User: The target is a PqqD family protein from Ignavibacteriota, possibly just one domain: MPQLNLLELISDDLIPVRKVQHEIINNFVVLKFKNSKKGFIDKLFFKNKKEVTYKIDLDEIGSFIWLLIDGKKSVNSLINFTSEKFGEKVEPVDQRVKLFLKQMNDNHLIILFKKEENKSINS

The starting binder is a nanobody: EVQLVESGGGLVQTGGSLRLSCTASGSNFSEYNFGWYRQVPGTQYELVAGISVFGSTNYEDSVKGRFTISRDNAKNTLYLQMNSLKPEDTGMYYCAGRRAFIRGVSWGQGTQVTVSS

The predicted pose of the binder on its target:
């Protein structure tokens, strides 16, 4: 079966930007966010529905990568810093970092921009 | 989070075969590393077989050559083909998955495998 090729999906020159706030609890990053992707029609049909807060607890490596995301460092820079910090523990580092960034992007926790084509970077 | 449901367990004689399935609901199956774990009552859980996002596999020594883990990302399903079954393979079998660099493991509820002599 074809395997997912993360190297083709996320270019090394992309620049991640955080889209949510975080807390640091016991030296780990915790992401807390609200699901605001409900459609306008859903809001009309679901009166008095309480807003749901989602929580993602990052591990040591995920916390390190998240804290490096500053809207300036490229994917390639994140890979290099992660490899330097953790060594063999994170191999294959390029694929694993790109997988992590894909997960964050798919959950709308970051945006990925191409440096040469960025017209605005909103945090 | 992914929700995991195992199936395919049952009673089988020594030397027989079973194929376990673990079907995921929710999104992002392709982002998970998965494993099959087993527990005989009164013992610790042990990893039987694992498969990474990239398809790399690993096996406990006692099952090498008899068990095969595989994944079908299109069907959101993880498999364990168990051949040449022995009474020692009897136990509750669980699938579990974890995403890269995120704390927490998603577990199924288990499927019983019983191998009679």

Where do they meet?

Advisor: Numbering each chain sequentially, the binder's CDR3 lies along the target's I56 to D59 stretch and against helical residues including I61, G62, R96, L99, F100 and Q103. CDR1 reaches target K102, and CDR2 reaches Q95 and L99. All structures and binding effects here, however plausible, are computed rather than measured.

User: What does the first round, R103Y in the binder's CDR3, do?

Advisor: The arginine lies against target F28, D57, L58 and D59, with a backbone hydrogen bond to D57. Predicted binding is sharply reduced, and no reliable pose emerges. This acidic stretch probably suits a flexible, positive side chain better than a ring.

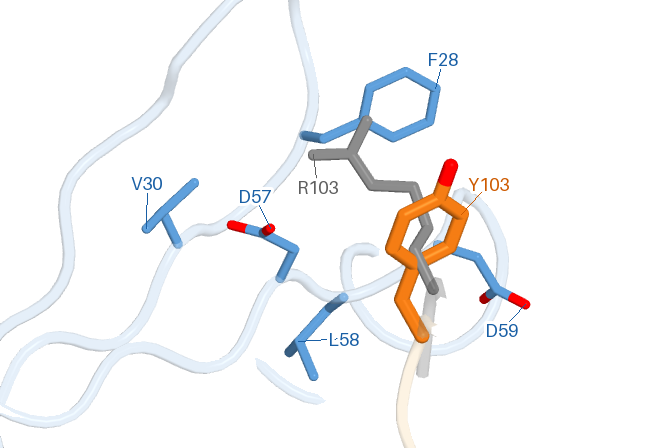
R103Y overlaid on the earlier pose near target F28, D57 and D59, with the old side chain gray, the new orange and target residues blue. Each close-up shows one of several predicted models, with close polar atoms joined by dashes; only those that persist from model to model count as bonds in the text.

User: And F54Y with F101Y?

Advisor: Binder F54 touches target Q95. Binder F101 sits among target I61, G62, I65, R96 and F100, its backbone bonded to D59. The pair is far less likely to bind, by the model, and cannot be placed confidently. A hydroxyl may fit poorly in that largely greasy pocket, though either change could be responsible.

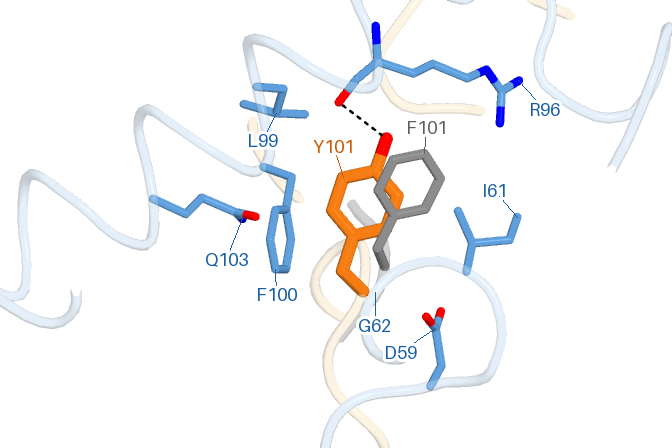
F101Y among target I61, G62, R96 and F100.

User: What about I102F?

Advisor: This CDR3 isoleucine touches only target I56. Predicted binding is improved, making this the current lead. The ring keeps I56 and reaches M104, while binder E31 gains a hydrogen bond to target Q103. The larger side chain seems to cover the hydrophobic patch better.

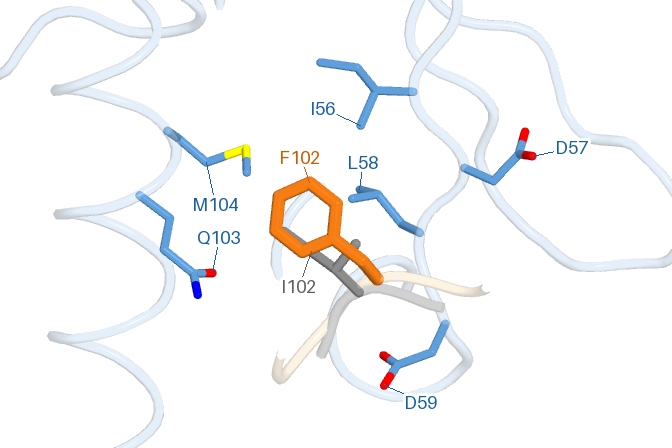
I102F beside target I56 and M104.

User: How do V53K and R99H fare on that lead?

Advisor: Binder V53 rests on target L99, and binder R99 only grazes Q103. The variant is predicted to bind much more weakly, with no dependable pose. A charge beside leucine could be costly, but the changes are not separated.

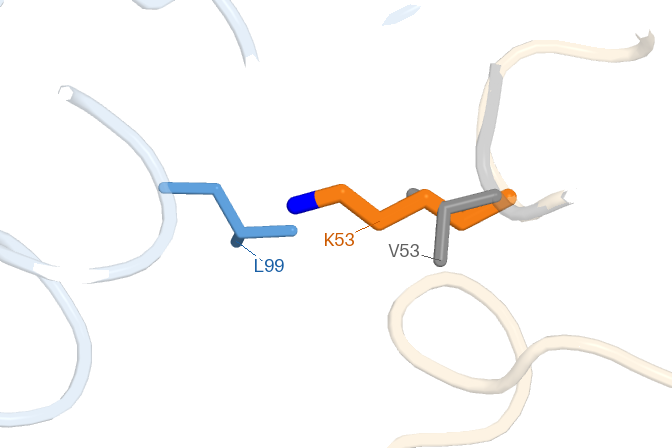
V53K overlaid on the earlier pose by target L99.

User: What happens with F101P?

Advisor: Binder F101 occupies the pocket by target I61 and F100, and its backbone bonds to D59. Predicted binding drops steeply, leaving the pose uncertain. Proline lacks a backbone NH and is short, so it probably compromises both roles.

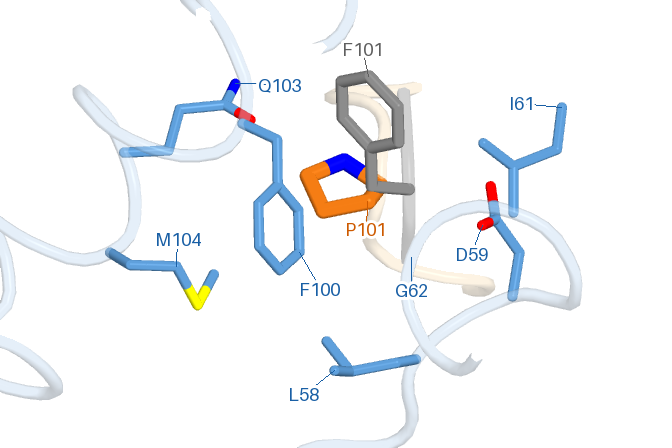
F101P near target D59, I61 and F100.

User: And F54I with R103K?

Advisor: In the current lead, binder F54 touches target L6, P92, Q95, R96 and L99, while R103 follows the D57 stretch. Predicted binding is reduced, and the pose shifts. Lysine retains arginine's contacts, but isoleucine merely brushes target M1 and L4, so losing the ring is the likelier cause.

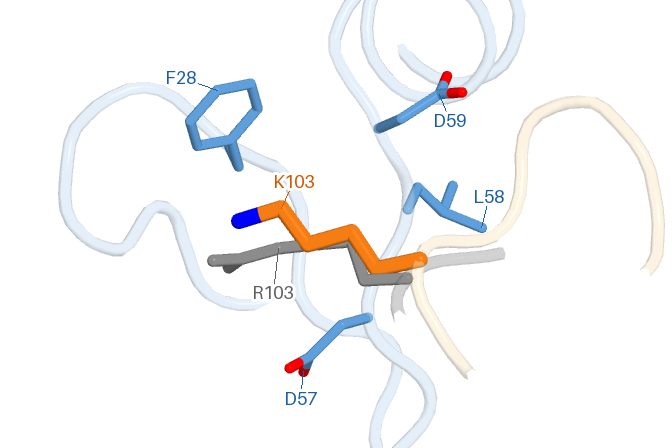
R103K beside target F28, D57, L58 and D59.

User: What of F54E with F101Y?

Advisor: These replace the binder's rings on target P92 and Q95 and in the I61 pocket. The model makes binding far less likely and settles on no pose. Both changes add polarity where nonpolar contact seems useful, but their shares are unknown.

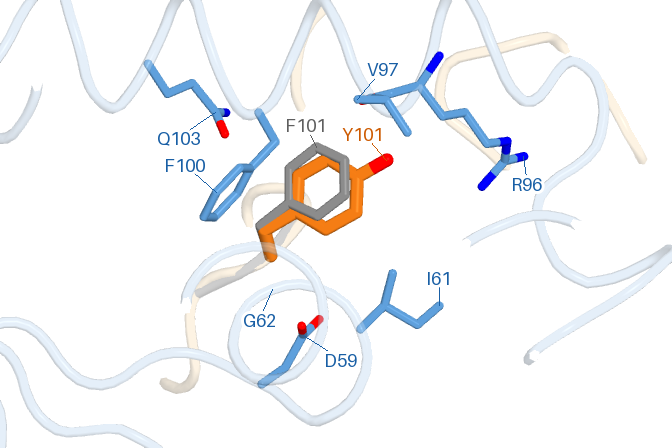
F101Y near target I61, G62, R96 and F100.

User: How about S56K with G104R?

Advisor: Neither binder residue, in CDR2 and CDR3 respectively, touches the target steadily. The pair is predicted to bind more tightly and becomes the current lead. The new side chains make no lasting contact either, and binder V53 leaves target L99, so the contacts do not explain the gain.

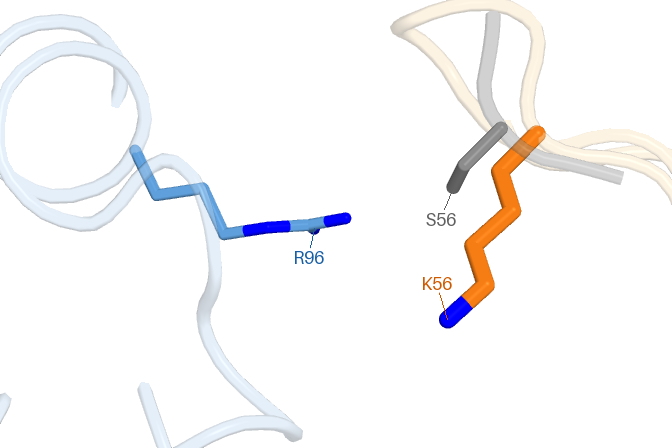
S56K with target R96.

User: What does F54I with R103F do?

Advisor: Binder F54 covers target P92, Q95 and R96, and R103 lies by D57 and D59. Predicted binding is greatly reduced, with no trustworthy pose. F54I cost less alongside lysine on the earlier lead, which suggests that a ring at 103 adds to the loss.

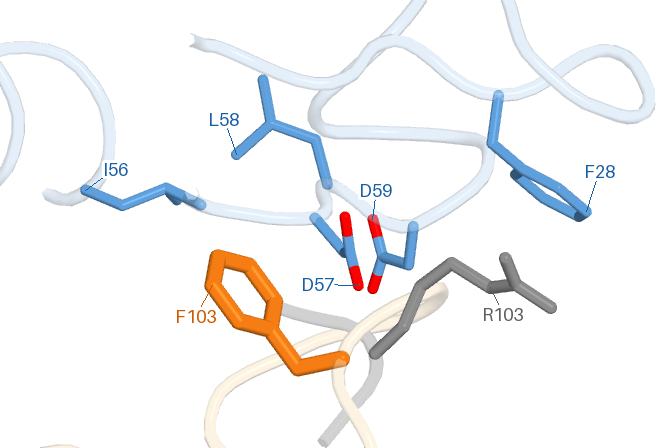
R103F overlaid on the earlier pose near target F28, D57 and D59.

User: And going back with F102I?

Advisor: Binder F102 spans target I56 and M104. The reversal is less likely to bind, by the model. Isoleucine keeps only I56, and binder E31 loses its hydrogen bond to target Q103, supporting the idea that reach matters here.

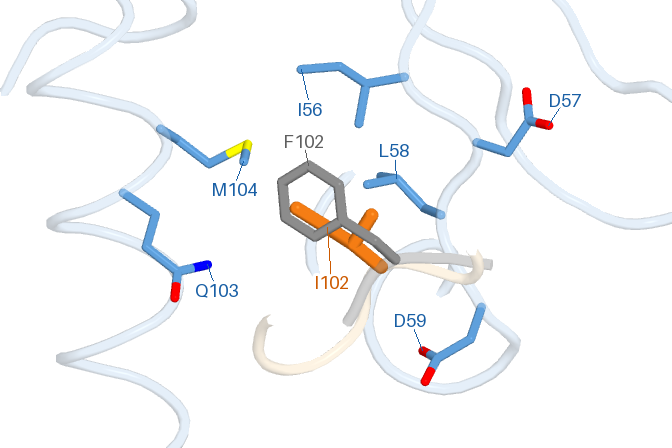
F102I beside target I56 and M104.

User: What about F54G with A100D?

Advisor: Binder F54 lies on target P92, Q95 and R96, and the A100 backbone bonds to Q103. Together the changes reduce predicted binding. Glycine hardly reaches P92. Aspartate keeps the backbone bond and forms a salt bridge with target R96, but sits near negative D59. Lost packing and repulsion may both contribute.

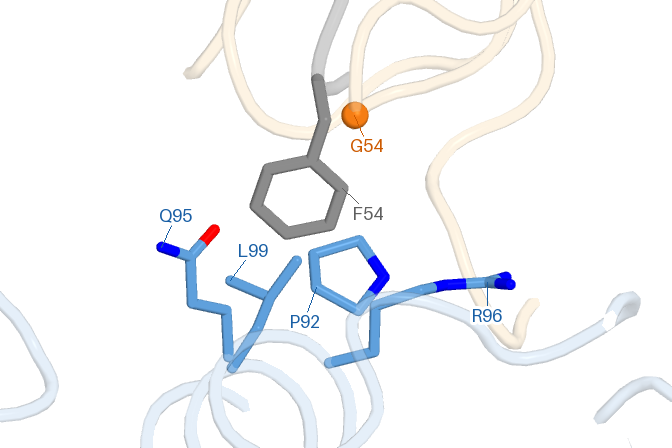
F54G near target P92, Q95 and R96.

User: How do F102H and R103L fare?

Advisor: The original residues hold target I56 and M104, and F28 and D57 to D59, respectively. This variant is predicted to bind more weakly, in a different pose. Histidine moves to target R96, L99 and F100, and leucine to F100, Q103 and M104. The new contacts apparently cannot replace the grip on the strand.

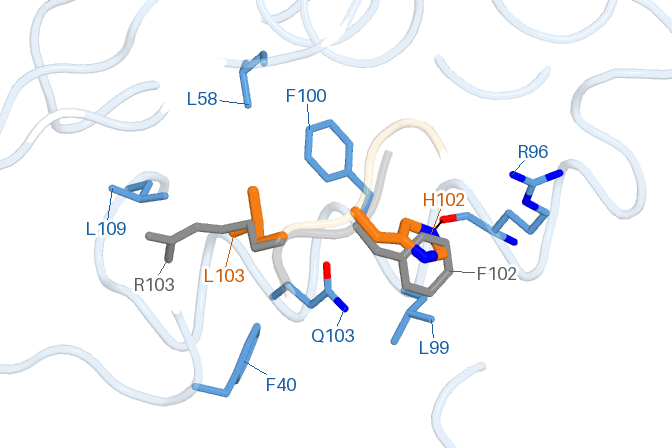
F102H and R103L near target R96, F100 and Q103, with the old binder overlaid on the new pose.

User: And N33D with F101M?

Advisor: Binder N33, in CDR1, has no steady partner, while F101 contacts target I61, G62, R96, L99 and F100. Predicted binding is improved, and both changes enter the current lead. Methionine keeps those contacts and the backbone-to-backbone bond with D59, and binder V53 and F54 regain target L99. D33 makes no steady contact. Methionine's flexibility may ease the fit, but neither change is tested alone.

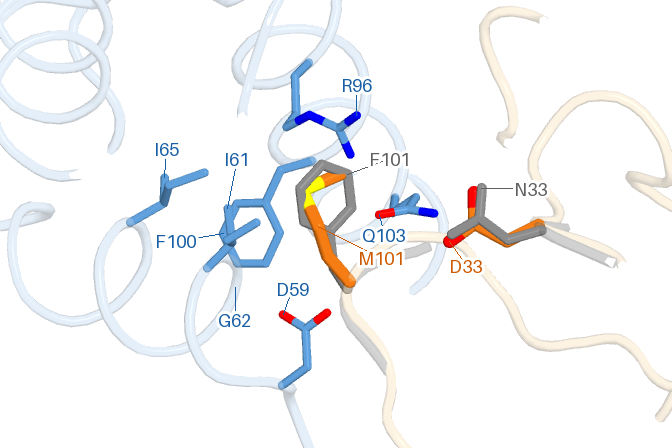
F101M and N33D, with target D59, I61, R96 and F100.

User: What happens with E31R and F102I?

Advisor: Binder E31 touches target L99 and forms a salt bridge with K102, close to negative D106. Binder F102 now contacts I56, L58, Q103 and M104. Binding is much less likely, by the model. Arginine pairs with D106 but faces positive K102, trading one repulsion for another. Isoleucine retains just I56, a plausible source of the loss.

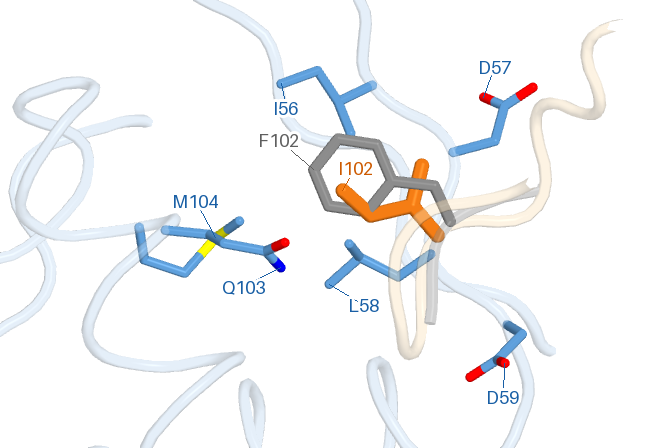
F102I near target I56, L58, Q103 and M104.

User: And F102I alone on this lead?

Advisor: It removes the same ring from target I56, L58, Q103 and M104. Predicted binding again falls sharply. Only the I56 contact survives, and binder M101 loses target L99. This change suffices for a large loss, so the previous round says little about E31R.

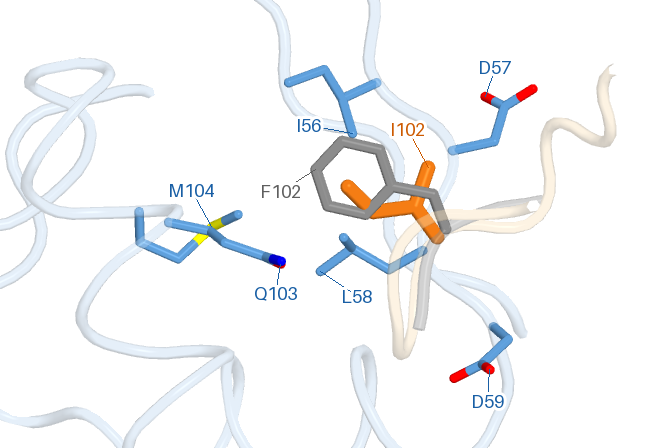
F102I with target I56, L58 and M104.

User: What does F54S do?

Advisor: Binder F54 rests across target P92, Q95, R96 and L99. The serine variant is predicted to bind far more weakly. It only skims P92 and Q95, and binder A100 loses its bond to target Q103. A broad ring probably steadies this side of the interface.

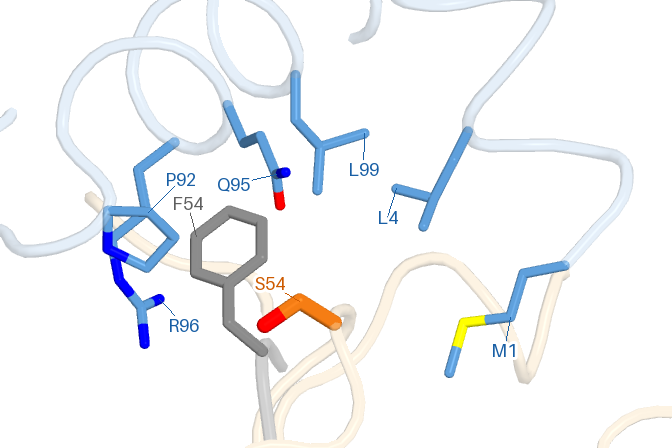
F54S near target P92, Q95, R96 and L99.

User: And R98S?

Advisor: Binder R98, in CDR3, forms a salt bridge with target D59. Predicted binding is strongly reduced. Serine finds no steady partner, and binder F54 and M101 lose target L99, suggesting that the charge pair helps position the whole interface.

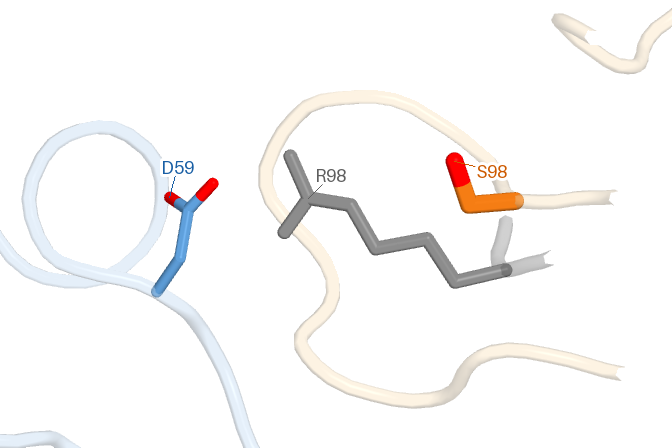
R98S beside target D59.

User: Which design is best overall, and what does this target want?

Advisor: The best carries N33D, S56K, F101M, I102F and G104R. It has a confidently modelled interface and is predicted to bind much more tightly than the start: EVQLVESGGGLVQTGGSLRLSCTASGSNFSEYDFGWYRQVPGTQYELVAGISVFGKTNYEDSVKGRFTISRDNAKNTLYLQMNSLKPEDTGMYYCAGRRAMFRRVSWGQGTQVTVSS

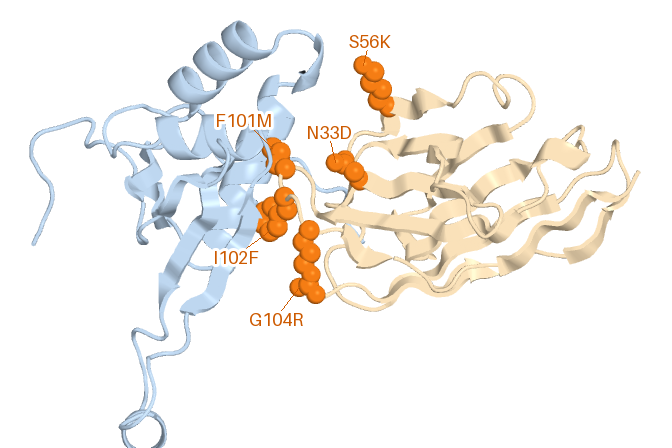
The final complex, with the target pale blue, the binder pale orange and the changed side chains as orange spheres.

The predictions favor a CDR3 that combines nonpolar packing with backbone bonds to target D57 and D59. Binder position 101 suits methionine or phenylalanine in the pocket by target I61 and F100, and 102 suits phenylalanine reaching from I56 to M104. Arginines at binder 98 and 103 complement the target's acidic stretch. In CDR2, phenylalanine at 54 covers target P92 to L99. Binder D33, K56 and R104 come from favorable pairs, but their individual value is unknown.

The predictions argue against proline at binder 101, rings at 103, and shrinking 54, 98 or 102. Tyrosine at 101 also looks unfavorable, though it only appears alongside changes at 54.